Fitting a helical minibinder to a VOC family protein

The site on this VOC family protein from Devosia consists largely of β-strands, where hydrophobic side chains lie among charged and polar groups. A binder has to cover the greasy surface while leaving the polar groups either a partner or access to water.

The target sequence: MKLNHANLAVVDVGATIAFFERFLGFTVLANRNDAFAVLDDGHGFVFNLMVPAKGEVVAYSRNFHLGFFVADEAAVRDKHAELTDAGVETGDVQFHKRGPTGSVGFYCMTPGGFLIEVAANL

The starting binder, 64 residues long: REYEFSPRAQARLDAMLDELVELMEEYDNVDSAEEAAQIGRRMMRLMHAIIEELRREAERRRRQ

Predicted starting complex, target first:
Amino acid sequence: MKLNHANLAVVDVGATIAFFERFLGFTVLANRNDAFAVLDDGHGFVFNLMVPAKGEVVAYSRNFHLGFFVADEAAVRDKHAELTDAGVETGDVQFHKRGPTGSVGFYCMTPGGFLIEVAANL
Amino acid sequence: REYEFSPRAQARLDAMLDELVELMEEYDNVDSAEEAAQIGRRMMRLMHAIIEELRREAERRRRQ
Repeated sequence: MKLNHANLAVVDVGATIAFFERFLGFTVLANRNDAFAVLDDGHGFVFNLMVPAKGEVVAYSRNFHLGFFVADEAAVRDKHAELTDAGVETGDVQFHKRGPTGSVGFYCMTPGGFLIEVAANL
Repeated sequence: REYEFSPRAQARLDAMLDELVELMEEYDNVDSAEEAAQIGRRMMRLMHAIIEELRREAERRRRQ
């Protein structure tokens, strides 16, 4: 069994599409007036973005995030630099001593109102 | 940038997306909880059909 898609109501569909396309390598498969969009990560994961219902406040649980594993620490730091150079609100690169090898990563706020994590196992 | 589908698959996807956006608007405008639930179930069925269409197109492209 494989997690292969997700659907989120987000704060700003158009800005979220642009962010995922520019920084995370997603391809836009469809976009209906920035009201509903279908994105693909190039690896079989489909990510749907939609406007919230009228009167719905988009708020995610504390620490909700989507995670991206990249090849190594250099890739983590390269992405961090890319995002910070573009003016994106980005957390510090941190090391964690969890598991047999540890990990390195950071969190970043997206225009959709949720966090992403970019990390690598060491 | 748009993902390129076969003409028939693109037409099916476009029709499903148009209907989905219409249902999203209808969902915002109904007063009845039962009607909202019915619209929500139809939206979920369309989202599932969209995913299945994408799966079929990914398989088609892999063969080429």

All structures and outcomes here come from computation, not from measurement.

In the starting model, binder Y3 and F5, in the N-terminal loop, rest on target L29. On the binder's first helix, D14 and D18 form salt bridges with target R32, while L17, L20 and M24 lie against target F36. On its second helix, M47 also meets target F36, and I51 and L54 cover target V46. Each step is compared with the parent sequence, meaning the best design up to that point. Substitutions are always in the binder, and target residues are marked as such.

1. L20→Y is predicted to be deleterious. The leucine on the first helix sits against target F36, whereas the tyrosine variant cannot be placed reliably on the target. A larger ring with a polar hydroxyl may fit poorly here, though there is no dependable structure to confirm it. Leucine stays.

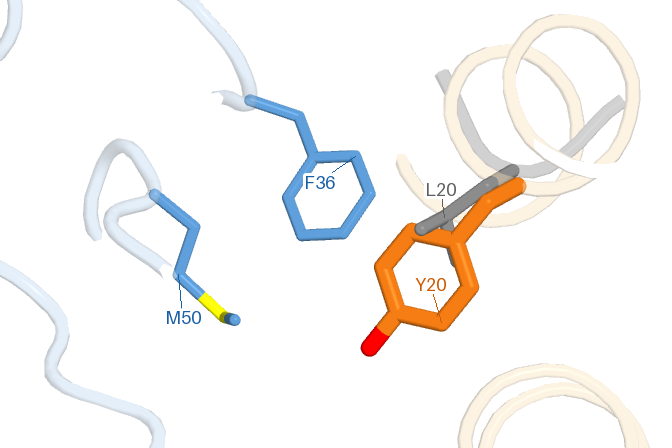
L20→Y near target F36 and M50, with the old side chain in gray, the new one in orange and target residues in blue. These views use one predicted model apiece and draw its polar contacts as dashes; the discussion ignores those that don't recur across predictions.

2. R61→L is predicted to be neutral. Neither side chain at this second-helix position holds a lasting contact with the target, and the packing gained and lost elsewhere brings no net advantage. The substitution is not kept.

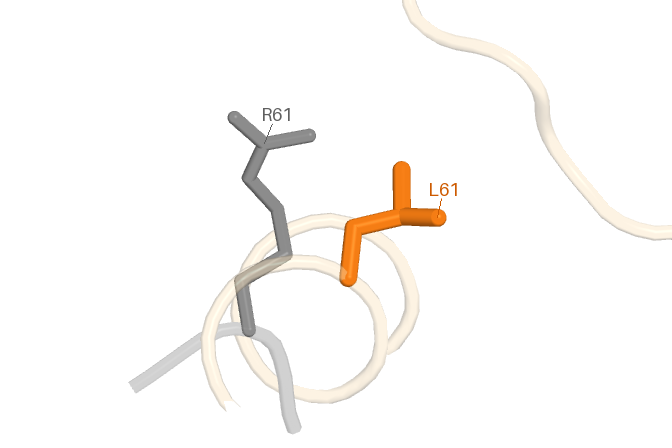
R61→L, with no target residue near enough to be shown.

3. V21→L + L46→V leaves the modelled interface about as good as before. V21 touches target R32, and the longer leucine also reaches target N33 and A35, while position 46 engages the target in neither form. Other contacts shift, with M24 losing target F36, so wider reach at one position need not mean a better complex. The parent sequence stands.

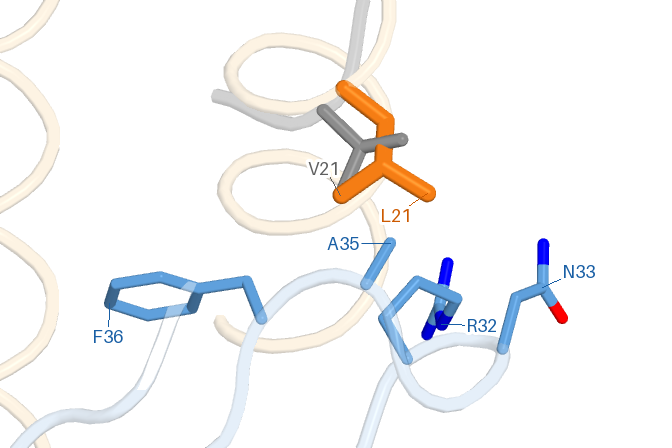
V21→L beside target R32, N33, A35 and F36.

4. E52→D + A58→L is predicted to strengthen binding. Where alanine made no stable contact, L58 reaches target L29, plausibly shielding more of that hydrophobic side chain from water. Position 52 stays out of the interface, but nearby R55 gains hydrogen bonds to target N4, including its backbone. The two substitutions were not tested apart, and both are carried forward.

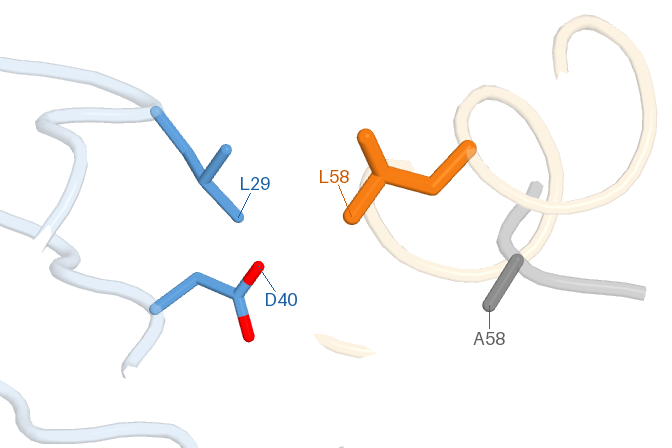
A58→L with target L29 and D40.

5. Q38→E makes no appreciable difference to predicted binding. The change puts a negative charge on the second helix, at a position where neither the amide nor the acid has a consistent partner on the target. Q38 is retained.

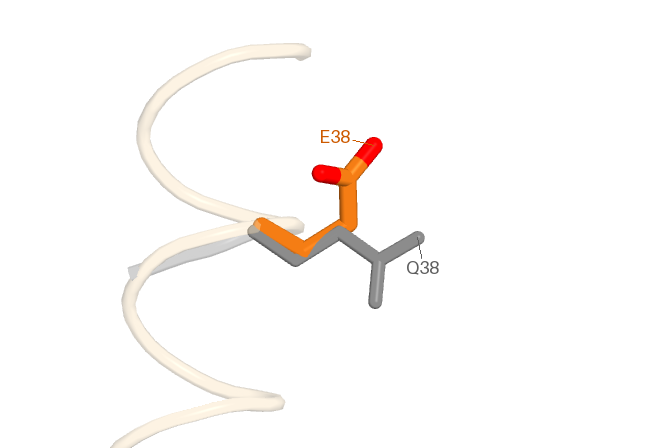
Q38→E, with no target residue within drawing range.

6. With E2→V + Y3→V + H48→D + E57→A, the modelled interface improves. V2 now lies against target V28. Y3 had leaned on target T27 and L29; V3 keeps the latter contact and forms a backbone-to-backbone hydrogen bond with target V28. Valine favors extended conformations, which may help the loop pair with a target strand. D48 only grazes target H5 and A57 has no regular partner, but no single substitution can be credited. All four enter the parent sequence.

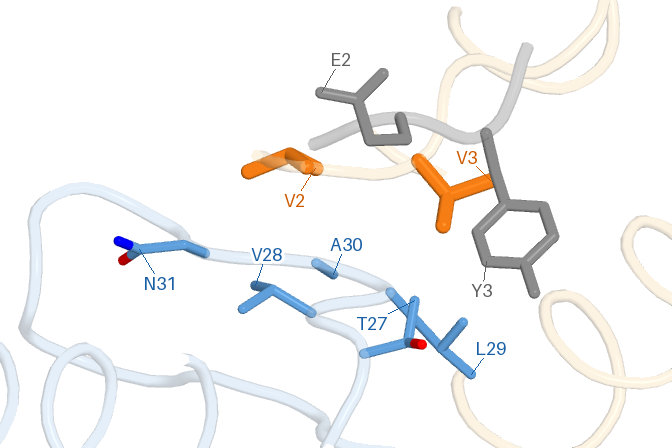
Y3→V and E2→V alongside target T27, V28, L29, A30 and N31.

7. L54→W + R55→L gives a poorer predicted binder. Tryptophan keeps the contacts with target L29 and V38 but gives up target A30. L55 still touches target N4 and V46, yet its side chain cannot make arginine's hydrogen bonds to target N4 and the backbone of target G44. V3 also loses its backbone bond. Lost polar bonds, added bulk or both could be responsible, and the pair is discarded.

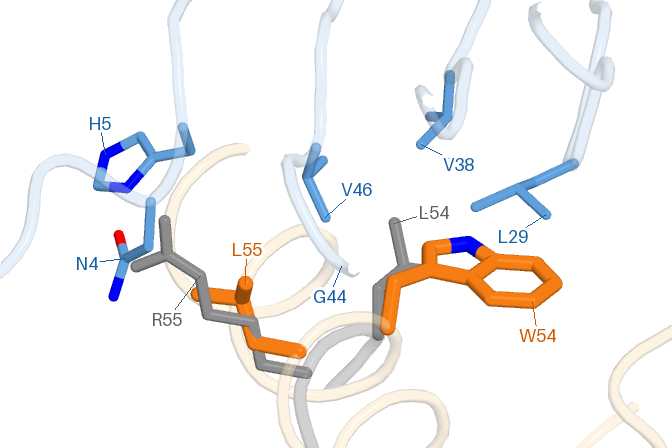
R55→L and L54→W among target N4, H5, L29, V38, G44 and V46, with the old binder superimposed on the new pose.

8. D18→V + L58→M is predicted to weaken binding. Valine cannot replace the salt bridge from D18 to target R32, and the bridge from D14 disappears as well. Methionine meets target L29 just as leucine does, so the lost charge pairing is the likelier cause, although the step does not isolate it. Neither change is adopted.

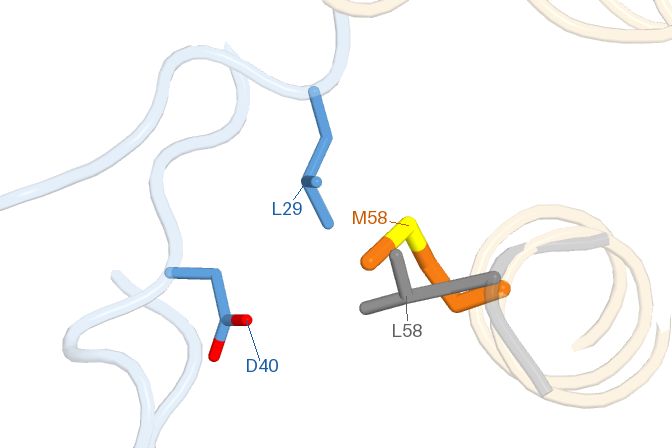
L58→M next to target L29 and D40.

9. L17→W is predicted to be strongly deleterious. L17 nestles among target A30, R32 and F36, and with tryptophan there the model finds no trustworthy arrangement of the complex. A space suited to leucine is probably too tight for an indole ring. L17 remains.

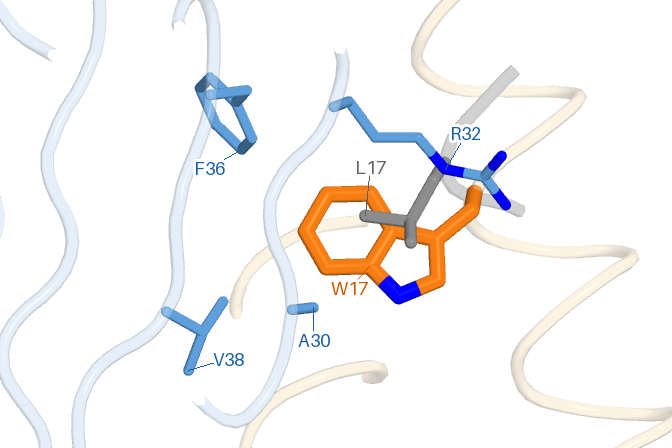
L17→W amid target A30, R32, F36 and V38.

10. With M47→E, the modelled interface deteriorates sharply. Glutamate keeps methionine's contact with target F36 and even adds a hydrogen bond to target N7. A likely explanation is that stripping water from a carboxylate beside an aromatic ring costs much more than that bond repays. The parent sequence keeps M47.

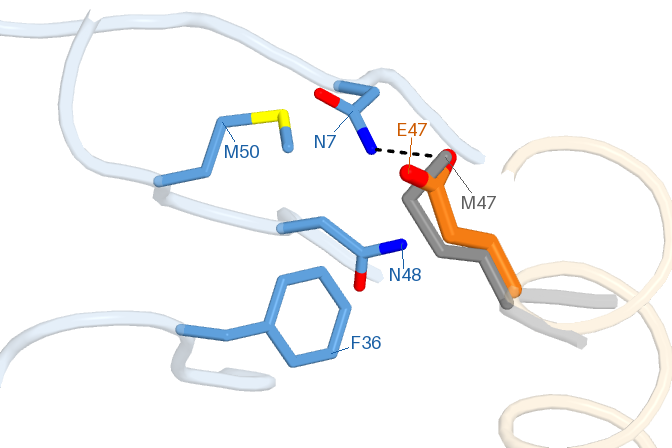
M47→E with target N7, F36, N48 and M50.

11. I51→Q yields a much poorer predicted binder. Isoleucine fits against target H5 and V46, which glutamine only brushes, and R55 loses its hydrogen bonds to target N4. The salt bridge from D14 goes too. A branched hydrophobic side chain here seems both to cover the target and to steady the neighboring polar contacts, and I51 is kept.

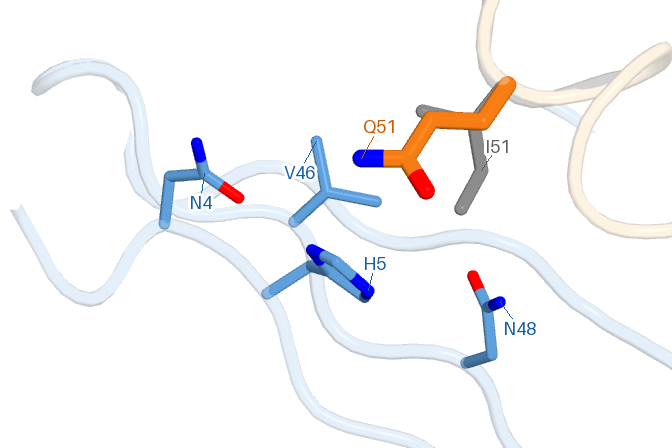
I51→Q near target N4, H5, V46 and N48.

12. R62→F is predicted to weaken binding. Arginine makes only glancing contact with target D40, and phenylalanine finds no lasting partner. The contacts do little to explain the result, though longer-range attraction between the opposite charges may matter. The substitution is dropped.

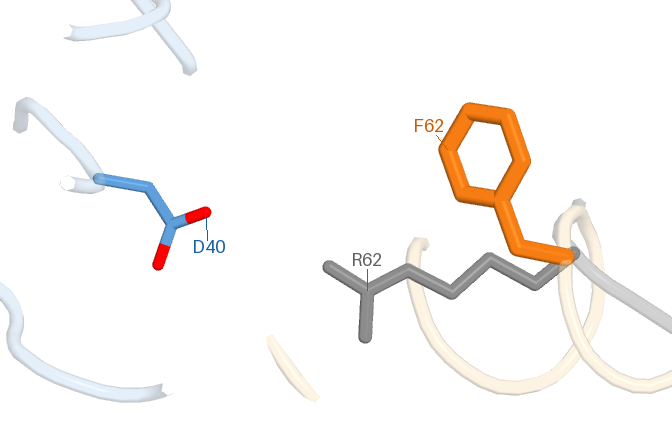
R62→F and target D40.

13. D18→E + L20→V is predicted to be highly deleterious. In the parent sequence, D18 pairs with target R32 and L20 rests on target F36; the variant has no reliable bound structure. Both changes preserve chemical class, which suggests that length or shape matters at one position at least. Valine is also a weaker helix former than leucine. Both are set aside.

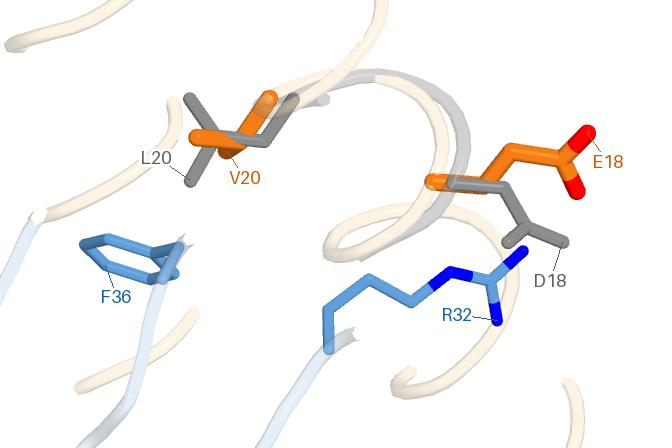
D18→E and L20→V with target R32 and F36.

14. The modelled interface deteriorates with R1→F + L58→I. Phenylalanine settles on target A30, where arginine had only skimmed target E21, V28 and N31, and isoleucine preserves the contact with target L29. However, the backbone hydrogen bond between V3 and target V28 is lost. The new ring may draw the loop out of register, though a cost from I58 cannot be excluded. The parent sequence is unchanged.

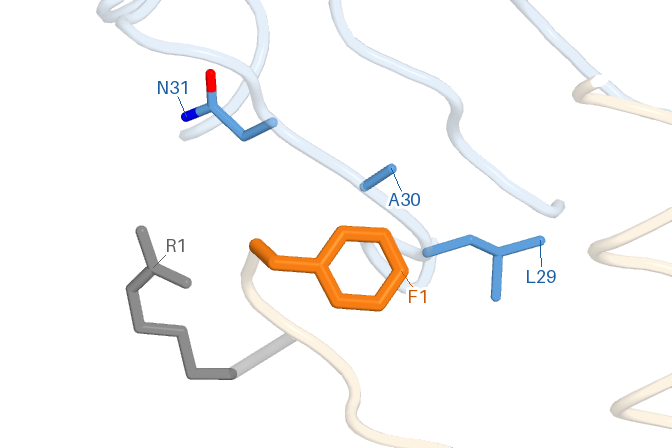
R1→F by target L29, A30 and N31, with the old binder superimposed on the new pose.

15. V21→M is predicted to be beneficial. Methionine keeps valine's contact with target R32 and extends to target F36. Binder I50 now meets that ring too, although L17 loses target A30. A long, flexible side chain appears to fill out the hydrophobic cluster in a way that leucine did not in step 3. M21 joins the parent sequence.

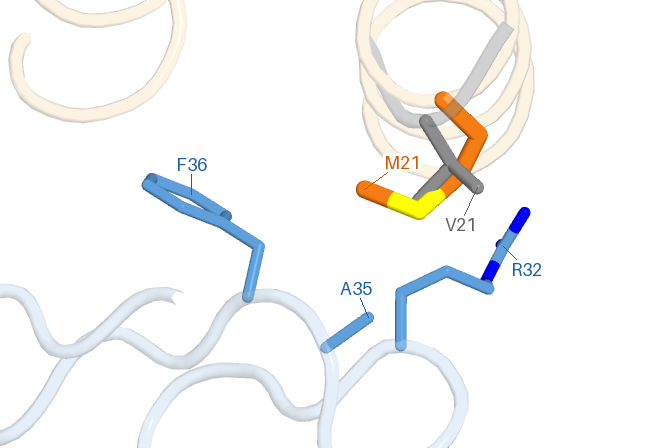
V21→M beside target R32, A35 and F36.

16. R1→G + M21→L produces a poorer predicted binder. Glycine preserves the hydrogen bond from the backbone of position 1 to target E21. Leucine stays on target R32 but exchanges target F36 for target A35. Losing the aromatic contact is a plausible cause, consistent with steps 3 and 15, though removing the arginine may also contribute. Neither substitution is retained.

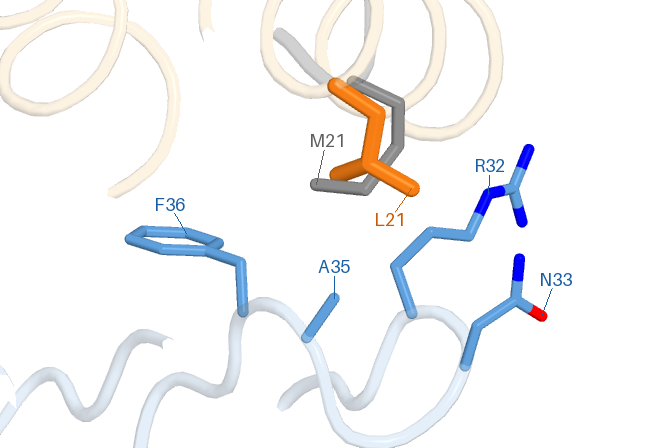
M21→L with target R32, N33, A35 and F36.

The best design comes from step 15 and is a far better predicted binder than the starting one, with a confidently modelled interface. It carries E2→V + Y3→V + V21→M + H48→D + E52→D + E57→A + A58→L.

The final sequence: RVVEFSPRAQARLDAMLDELMELMEEYDNVDSAEEAAQIGRRMMRLMDAIIDELRRALERRRRQ

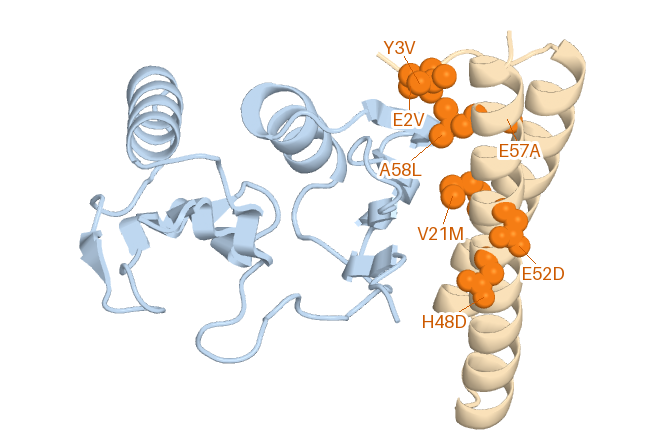
The final complex, with the target in pale blue, the binder in pale orange and side chains that differ from the start as orange spheres.

For this target, the predictions favor a cluster of nonaromatic hydrophobic side chains around target F36, supplied by L17, L20, M21, M47 and I50. Methionine at position 21 reaches the ring where valine and leucine do not. Next to the cluster, the aspartates at positions 14 and 18 pair with target R32. Along the second helix, I51 covers target H5 and V46, and L54 and L58 cover target L29. Hydrogen bonds complete the interface, from R55 to target N4 and G44 and from the backbone of V3 to target V28.

The predictions disfavor large aromatic rings at positions 17 and 20, a carboxylate at 47, a polar amide at 51 and phenylalanine in place of R62. Variants that give up the salt bridges, the R55 hydrogen bonds or the loop's backbone pairing also fare worse, though those losses come alongside other changes. The favored binder matches its hydrophobic side chains to the space available and keeps the polar contacts around them intact.